Editing an antibody against a DUF5679 domain-containing protein

The starting design is an antibody Fv whose heavy chain (HC) and light chain (LC) meet neighboring patches of a DUF5679 domain-containing protein.

Target: MNEPTPSGPAPTQPSPVMGYCVKCREKRTMKDAKEVTMPGKGGERRAMKGVCEKCGTGMYRILGKK

Starting design: VH: EVQLQQSGTVLARPGASVKMSCKASGYTFALYGMHWVKQRPGQGLEWIGTIHAFNGYLSYNQKFKGKAKLTAVTSASTAYMEVSSLTNEDSAVYYCTRMLNDEEDDEEYWGQGTSVTVSS VL: DVLMTQTPLSLPVSLGDQASISCRSSQSVLNSNGNTLLEWYLQKPGQSPKLLIYKASNRESGVPDRFSGSGSGTDFTLKISRVEAEDLGVYYCFQSRRGFTFGGGTKLEIK

The predicted pose of the binder on its target:
Amino acid sequence: MNEPTPSGPAPTQPSPVMGYCVKCREKRTMKDAKEVTMPGKGGERRAMKGVCEKCGTGMYRILGKK
Amino acid sequence: EVQLQQSGTVLARPGASVKMSCKASGYTFALYGMHWVKQRPGQGLEWIGTIHAFNGYLSYNQKFKGKAKLTAVTSASTAYMEVSSLTNEDSAVYYCTRMLNDEEDDEEYWGQGTSVTVSS
Amino acid sequence: DVLMTQTPLSLPVSLGDQASISCRSSQSVLNSNGNTLLEWYLQKPGQSPKLLIYKASNRESGVPDRFSGSGSGTDFTLKISRVEAEDLGVYYCFQSRRGFTFGGGTKLEIK
Repeated sequence: MNEPTPSGPAPTQPSPVMGYCVKCREKRTMKDAKEVTMPGKGGERRAMKGVCEKCGTGMYRILGKK
Repeated sequence: EVQLQQSGTVLARPGASVKMSCKASGYTFALYGMHWVKQRPGQGLEWIGTIHAFNGYLSYNQKFKGKAKLTAVTSASTAYMEVSSLTNEDSAVYYCTRMLNDEEDDEEYWGQGTSVTVSS
Repeated sequence: DVLMTQTPLSLPVSLGDQASISCRSSQSVLNSNGNTLLEWYLQKPGQSPKLLIYKASNRESGVPDRFSGSGSGTDFTLKISRVEAEDLGVYYCFQSRRGFTFGGGTKLEIK
């Protein structure tokens, strides 16, 4: 029984992705969140892209920032 | 290096329209809102509105609804503002600015301003 | 719709003086995440405005530590210890919690 440490994605609920909603002007849970790559300062950046769960406004969150 | 380069000085007649531009470079244009600010000679700053190219979000100061129209062309990294039905009260310097938002640890940047003079 | 009231309208100083500028909002500019959406700008003659302070008290990169922002709720203060010639110009407070509103400005000038 030599199963590697946690192998493959289990069907788990991902943690909620939070982002800033420019319409609500506060952090909101991002619905339909999906990782994308975008150009940015210092090269390409990873980001989450989705919509505000409250108002439906498009949202993003740059990954790897403070 | 981030730059916001605005279009040149405009001399216009009353009743005309002017469309000015703000070309962004050095960052991903779509990720940030572009705000527009008016300043009449010797007067303070007045917020006009914002456009977020990423999601198409628009918000206007009620004073400028119907007077100013904000658009953007993401492939050209350029925001535009059209001011219509010009009067002497529209003579001003107009700035574009990429303002901070609550979640970003980025710097804020301002264009150099576009001077509009409306005269008969 | 949040109104921003700055005082004084004009603040004459001698170089080396301490300066204090007040900004009052008609409503709280605190968001539900605990951030105060209040900024201070300086506009020097012939230049675009420059951000000095964000979230009421945080200095923007490159801003000297003689600038400090304070306040909470609806009352905010910008202080400048030992005013220098490069500090002269017009200061604006700005809120972005509900709409976007500049204060009327405070001109810092040599008396």

Numbering is sequential along each chain, and residues without an HC or LC label belong to the target. The HC loops cover Tyr20, Val22 and a largely hydrophobic patch around Met38, Met59 and Tyr60, while the LC loops hydrogen-bond along Arg25, Glu26 and Lys27.

All structures and binding outcomes here are computed, not measured. Each design is compared with the baseline, the best design so far.

In the model, does LC Ser32 to Gly tighten or loosen the complex? It tightens it. This CDR-L1 position still hydrogen-bonds to Glu26, now through its backbone, and LC Asn33 gains contact with Glu26 too. Glycine may let the loop settle closer. The edit enters the baseline.

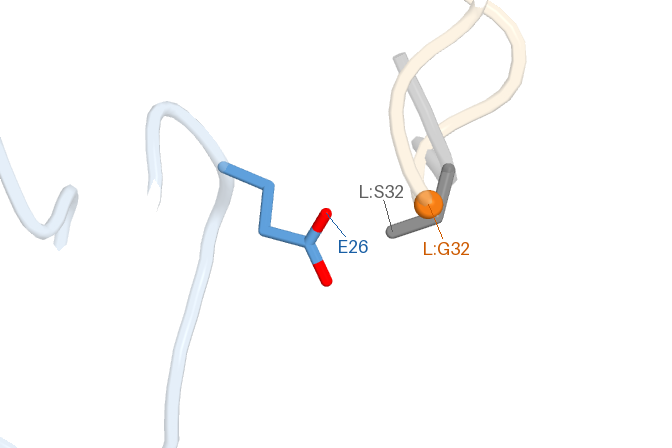
LC Ser32 to Gly near Glu26, with the old side chain gray, the new one orange and target residues blue. Each close-up shows one of several predicted models, with close polar atoms joined by dashes; the discussion ignores those that don't recur across predictions.

How does predicted affinity change with HC Gly33 to Glu plus HC Asp102 to Ser? It falls. The glutamate in CDR-H1 reaches Val22 and forms a salt bridge with Arg25, but HC His52 loses Val22, and the serine in CDR-H3 gives up Tyr20. Either edit could be responsible.

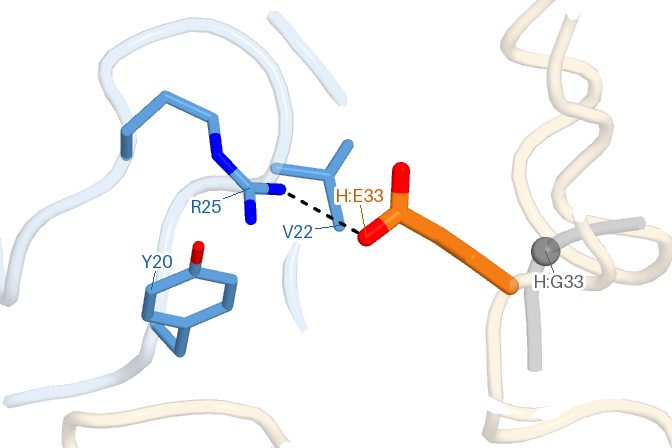
HC Gly33 to Glu, with Tyr20, Val22 and Arg25.

True or false: HC Asn101 to Thr boosts predicted affinity? False; it goes down. Threonine rests against Tyr20, which the CDR-H3 asparagine only grazed, so the contacts do not explain the loss.

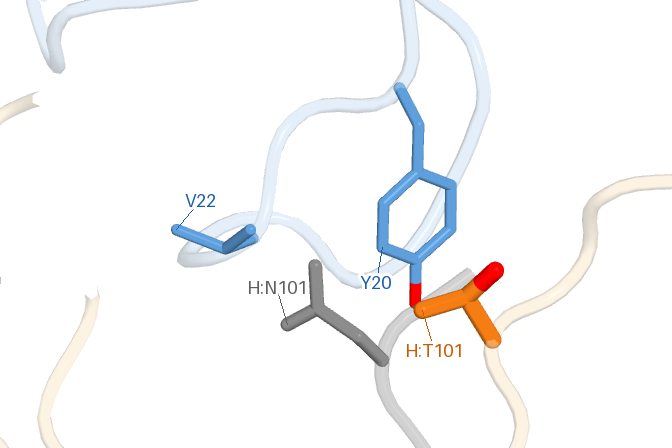
HC Asn101 to Thr, with Tyr20 and Val22.

Does HC Thr28 to Ile tighten the modelled complex? It stays about the same. The CDR-H1 threonine skims Pro39 and Gly40, while isoleucine lies against Gly40 and Arg45. Extra contact here seems to buy little.

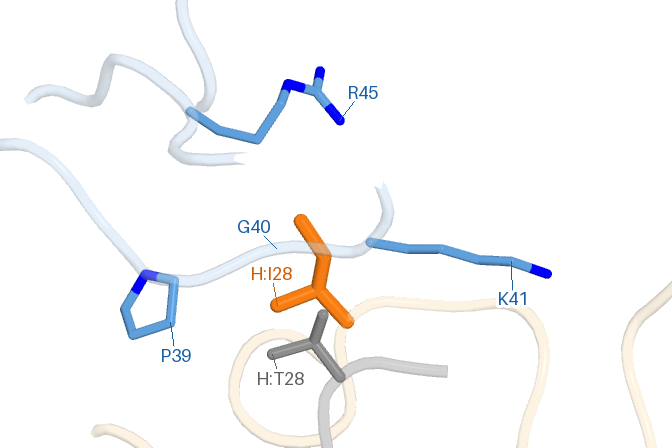
HC Thr28 to Ile, with Pro39, Gly40 and Arg45.

What do HC Asn101 to Thr and LC Asn33 to Asp together do to predicted affinity? It holds steady. Threonine again meets Tyr20. Aspartate keeps the hydrogen bond to the Lys27 backbone, though it puts a negative charge beside Glu26. The baseline stands.

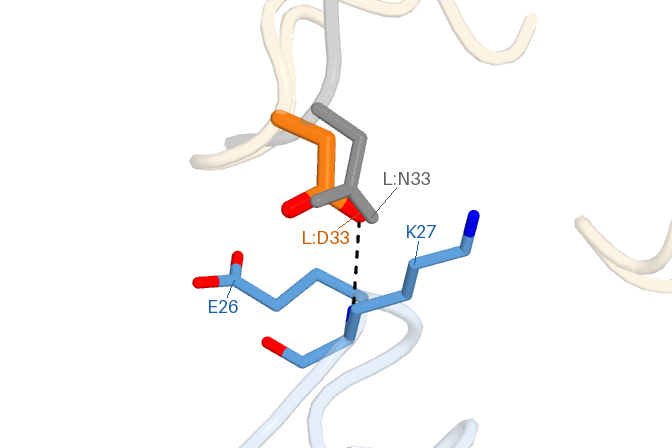
LC Asn33 to Asp, with Glu26 and Lys27.

Is it true that HC Gly33 to Glu alone raises predicted affinity? No, it lowers it. The Arg25 salt bridge forms again, but HC His52 shifts from Val22 to Tyr60 and HC Phe54 loses Met59. The glutamate may be crowding the histidine, disturbing CDR-H2.

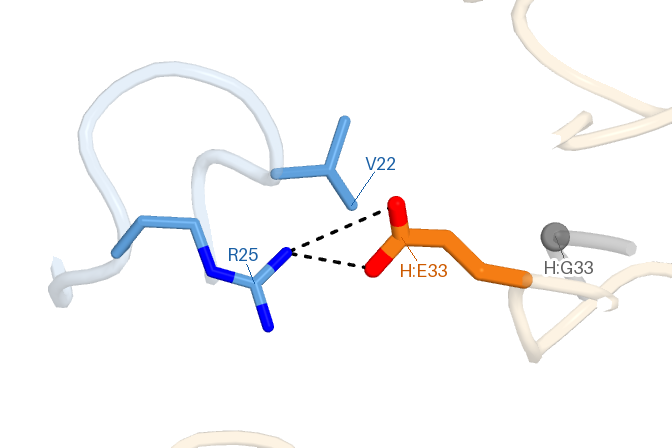
HC Gly33 to Glu, with Val22 and Arg25.

Does HC Asp102 to Ile tighten or loosen the computed complex? It loosens it greatly. The aspartate's contact with Tyr20 disappears, the binder shifts its pose, and HC Phe54 loses Met38. A branched, hydrophobic side chain may not suit this polar loop.

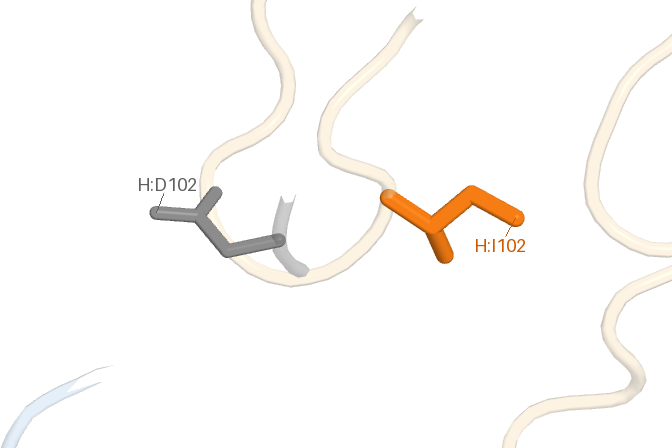
HC Asp102 to Ile, with the old binder laid onto the new pose and no target residue close enough to draw.

Where does predicted affinity go with HC Tyr57 to Trp and LC Asn33 to Ser? It falls. Tryptophan covers Val22 and Lys23 as tyrosine did. Serine keeps the Lys27 backbone bond but no longer nestles against Glu26 and Lys27. The two effects cannot be separated here.

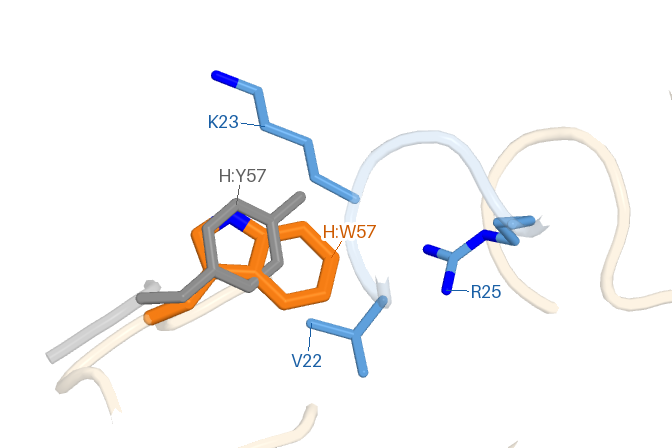
HC Tyr57 to Trp, with Val22, Lys23 and Arg25.

True or false: HC Gly33 to Glu with HC His52 to Met boosts predicted affinity? True, and by a lot. Glutamate again touches Val22 and pairs with Arg25, but now methionine holds on to Val22 and HC Phe54 keeps Met59. Flexible methionine plausibly accommodates the glutamate where a rigid ring could not, although it is never tested alone. Both edits join the baseline.

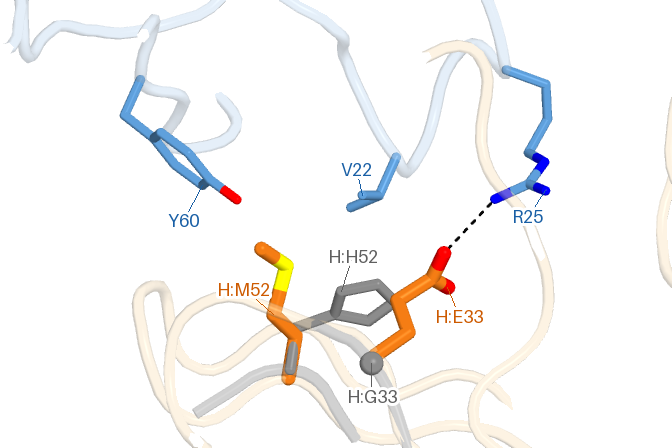
HC His52 to Met and HC Gly33 to Glu, with Val22, Arg25 and Tyr60.

Do HC Asn55 to Tyr and HC Asp105 to Ser tighten the modelled complex? They loosen it sharply. Tyrosine trades asparagine's bond to the Gly58 backbone for bonds to Gly50 and Met59, spreading over the patch HC Phe54 occupies. HC Phe54 loses Met59 and HC Met52 loses Val22, suggesting crowding. HC position 105 makes no lasting contact either way.

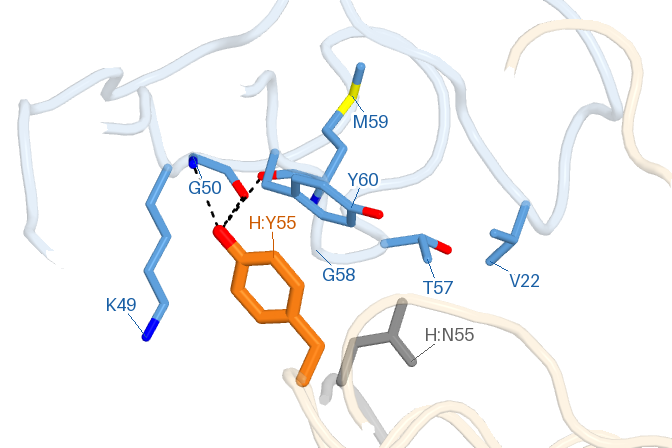
HC Asn55 to Tyr, with Lys49, Gly50, Gly58, Met59 and Tyr60.

How does predicted affinity respond to HC Thr28 to Gly plus HC Leu31 to Val? It drops. In this baseline the threonine touches Pro39 and hydrogen-bonds to its backbone, and glycine gives that up. Valine retains leucine's contacts with Met38 and Tyr60, though perhaps less snugly. Either edit may contribute.

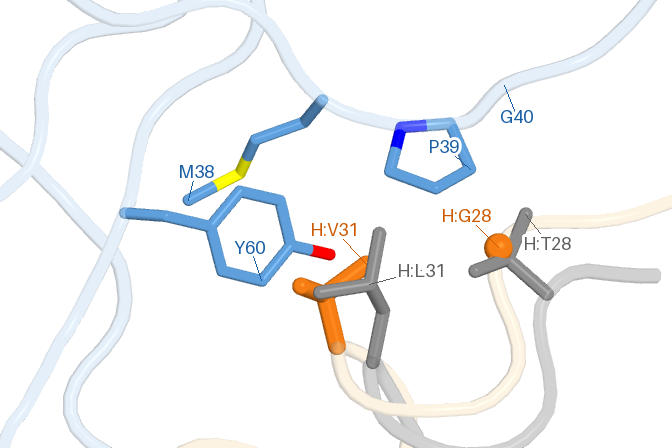
HC Leu31 to Val and HC Thr28 to Gly, with Met38, Pro39, Gly40 and Tyr60.

Is it true that LC Gly32 to Gln with LC Arg97 to Gly raises predicted affinity? No, it falls steeply. Glutamine touches Glu26 without the backbone bond, and removing the CDR-L3 arginine costs a Glu26 salt bridge and a bond to the Cys24 backbone. LC Asn31 and LC Asn33 lose their bonds to the target backbone too, so the pair seems to unsettle CDR-L1.

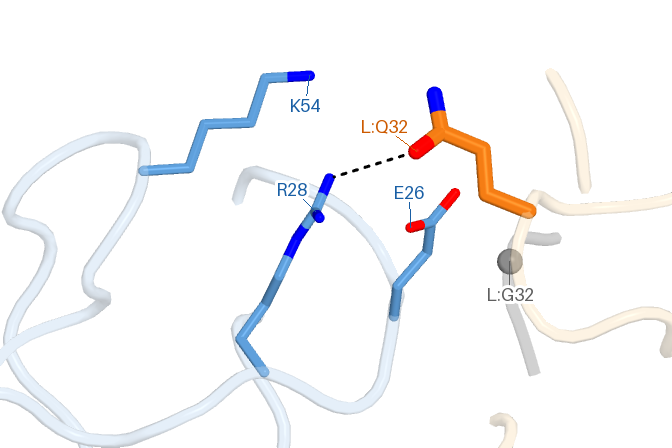
LC Gly32 to Gln, with Glu26, Arg28 and Lys54.

On this baseline, does HC Asn101 to Thr tighten or loosen the modelled complex? Neither, appreciably. Asparagine now already lies against Tyr20, and threonine does the same.

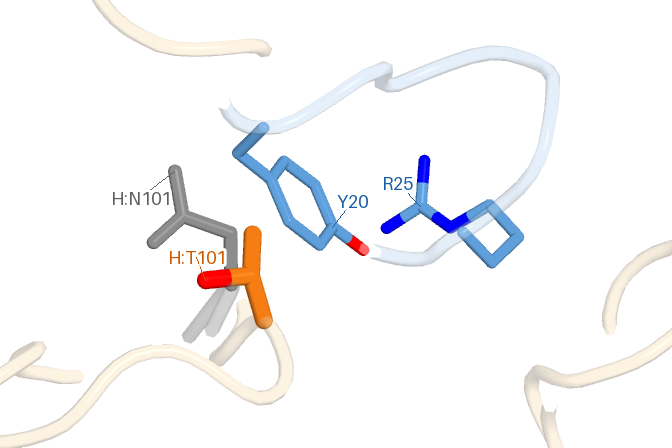
HC Asn101 to Thr, with Tyr20 and Arg25.

What does LC Asn33 to Gly do to predicted affinity? It holds about steady. The Lys27 backbone bond goes and only a faint touch on Glu26 remains, so this side chain appears dispensable.

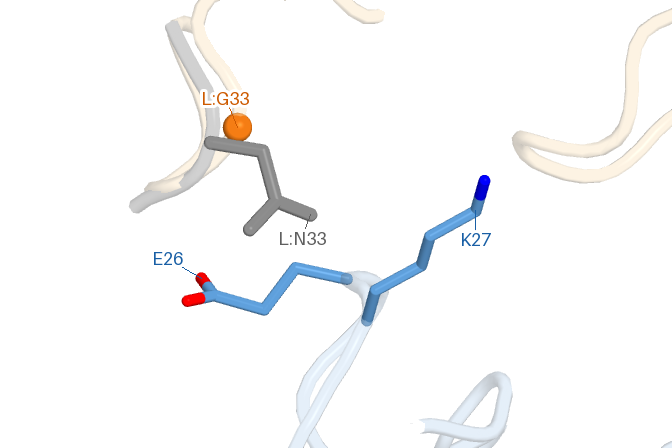
LC Asn33 to Gly, with Glu26 and Lys27.

True or false: HC Asn101 to Thr plus HC Asp102 to Ser boosts predicted affinity? False; it stays level. Threonine maintains contact with Tyr20 while serine only brushes it. A small polar residue seems acceptable at HC position 102 in this setting.

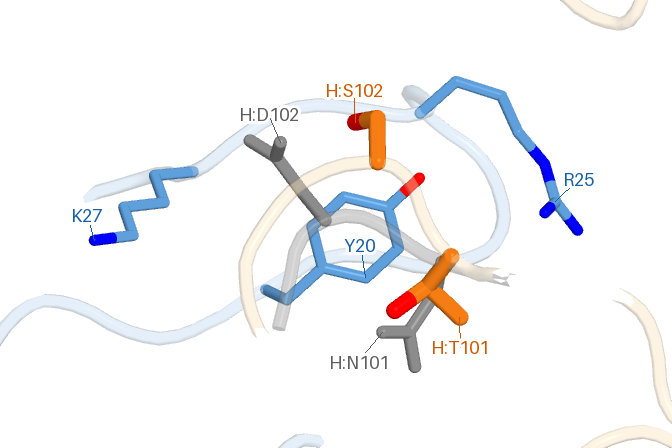
HC Asp102 to Ser and HC Asn101 to Thr, with Tyr20, Arg25 and Lys27.

Does HC Asn55 to Asp tighten or loosen the computed complex? It loosens it greatly. Aspartate keeps the contact and backbone bond with Gly58, yet HC Phe54 loses Met59. With the shape nearly unchanged, the likely cost is a charge beside a hydrophobic patch.

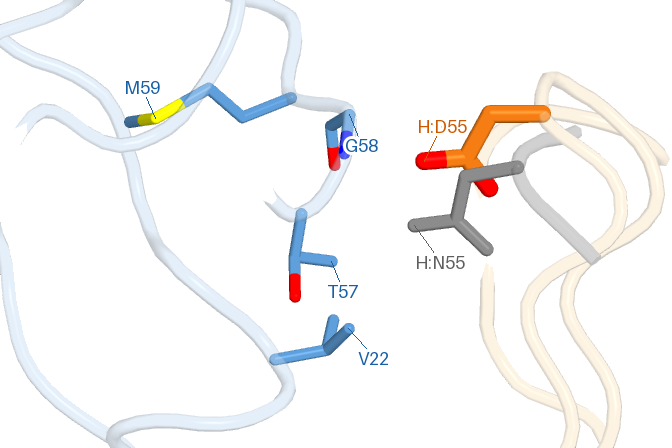
HC Asn55 to Asp, with Thr57, Gly58 and Met59.

How does predicted affinity change with HC Asn55 to Phe and LC Leu37 to Ser? It falls. Phenylalanine forfeits the Gly58 bond and spreads across Lys49, Met59 and Tyr60, while HC Phe54 loses the latter two. This resembles the crowding seen with tyrosine, though serine also drops leucine's faint contact with Arg25.

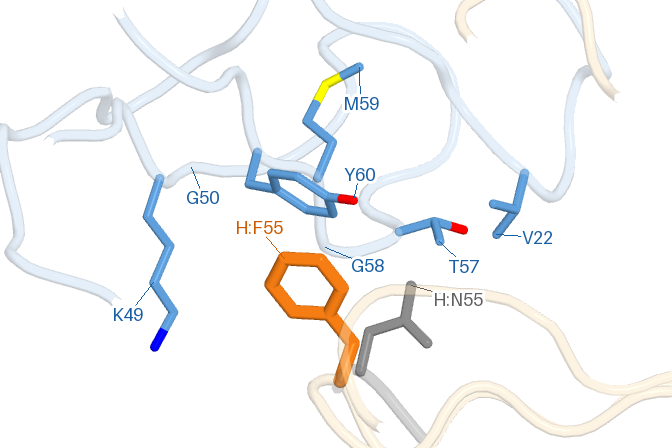
HC Asn55 to Phe, with Lys49, Gly58, Met59 and Tyr60.

Is it true that LC Arg97 to Phe raises predicted affinity? No, it stays about level. The Glu26 salt bridge and Cys24 bond vanish, and the ring only skims the target. HC Glu103 gains a salt bridge with Lys27, which may compensate.

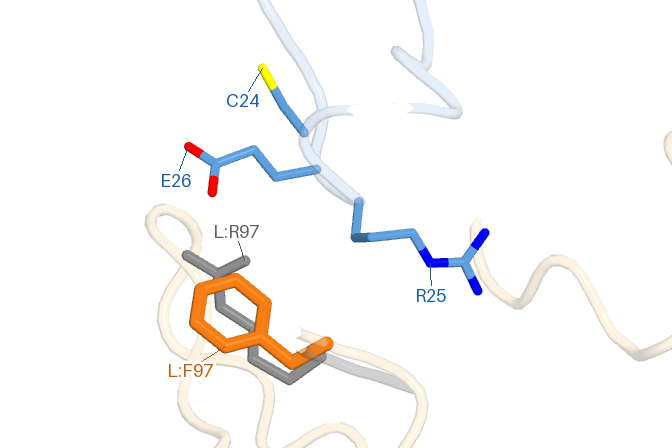
LC Arg97 to Phe, with Cys24, Arg25 and Glu26.

The best design overall carries LC Ser32 to Gly, HC Gly33 to Glu and HC His52 to Met. It is predicted to bind far better than the start, with a confidently modelled interface.

Final design: VH: EVQLQQSGTVLARPGASVKMSCKASGYTFALYEMHWVKQRPGQGLEWIGTIMAFNGYLSYNQKFKGKAKLTAVTSASTAYMEVSSLTNEDSAVYYCTRMLNDEEDDEEYWGQGTSVTVSS VL: DVLMTQTPLSLPVSLGDQASISCRSSQSVLNGNGNTLLEWYLQKPGQSPKLLIYKASNRESGVPDRFSGSGSGTDFTLKISRVEAEDLGVYYCFQSRRGFTFGGGTKLEIK

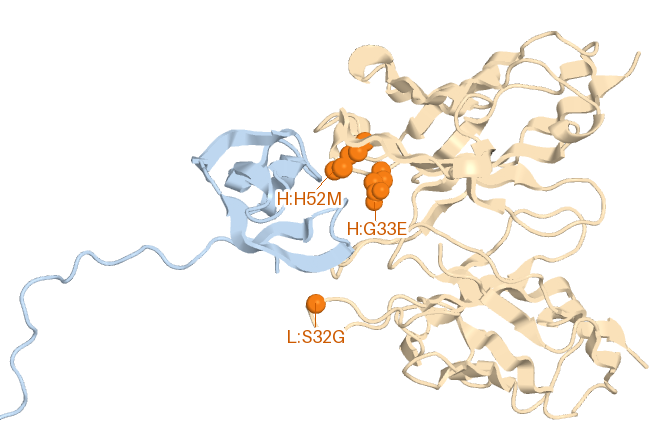
The whole final complex, with the target pale blue, the binder pale orange and side chains that differ from the start as orange spheres.

The predictions favor an acid at HC position 33 facing Arg25, paired with flexible, hydrophobic HC Met52 against Val22. Beside the original histidine, that acid is a liability. They also favor leaving HC Phe54 seated on Met38, Met59 and Tyr60, with small, neutral HC Asn55 bonded to the Gly58 backbone. Every replacement tried for that asparagine, acidic or aromatic, comes with lost contact between HC Phe54 and Met59 and weaker predicted binding.

Around this core, the model prefers to keep HC Thr28 and HC Leu31 by Pro39 and Met38, and HC Tyr57 over Val22 and Lys23, though the evidence comes largely from paired edits. Near Tyr20, it favors a small polar residue at HC position 102 and penalizes isoleucine. Along Arg25 to Lys27, it favors LC Gly32 and backbone hydrogen bonds, while LC Asn33 and LC Arg97 each tolerate some substitution. Throughout, new contacts that come at a neighbor's expense are the thing to be wary of.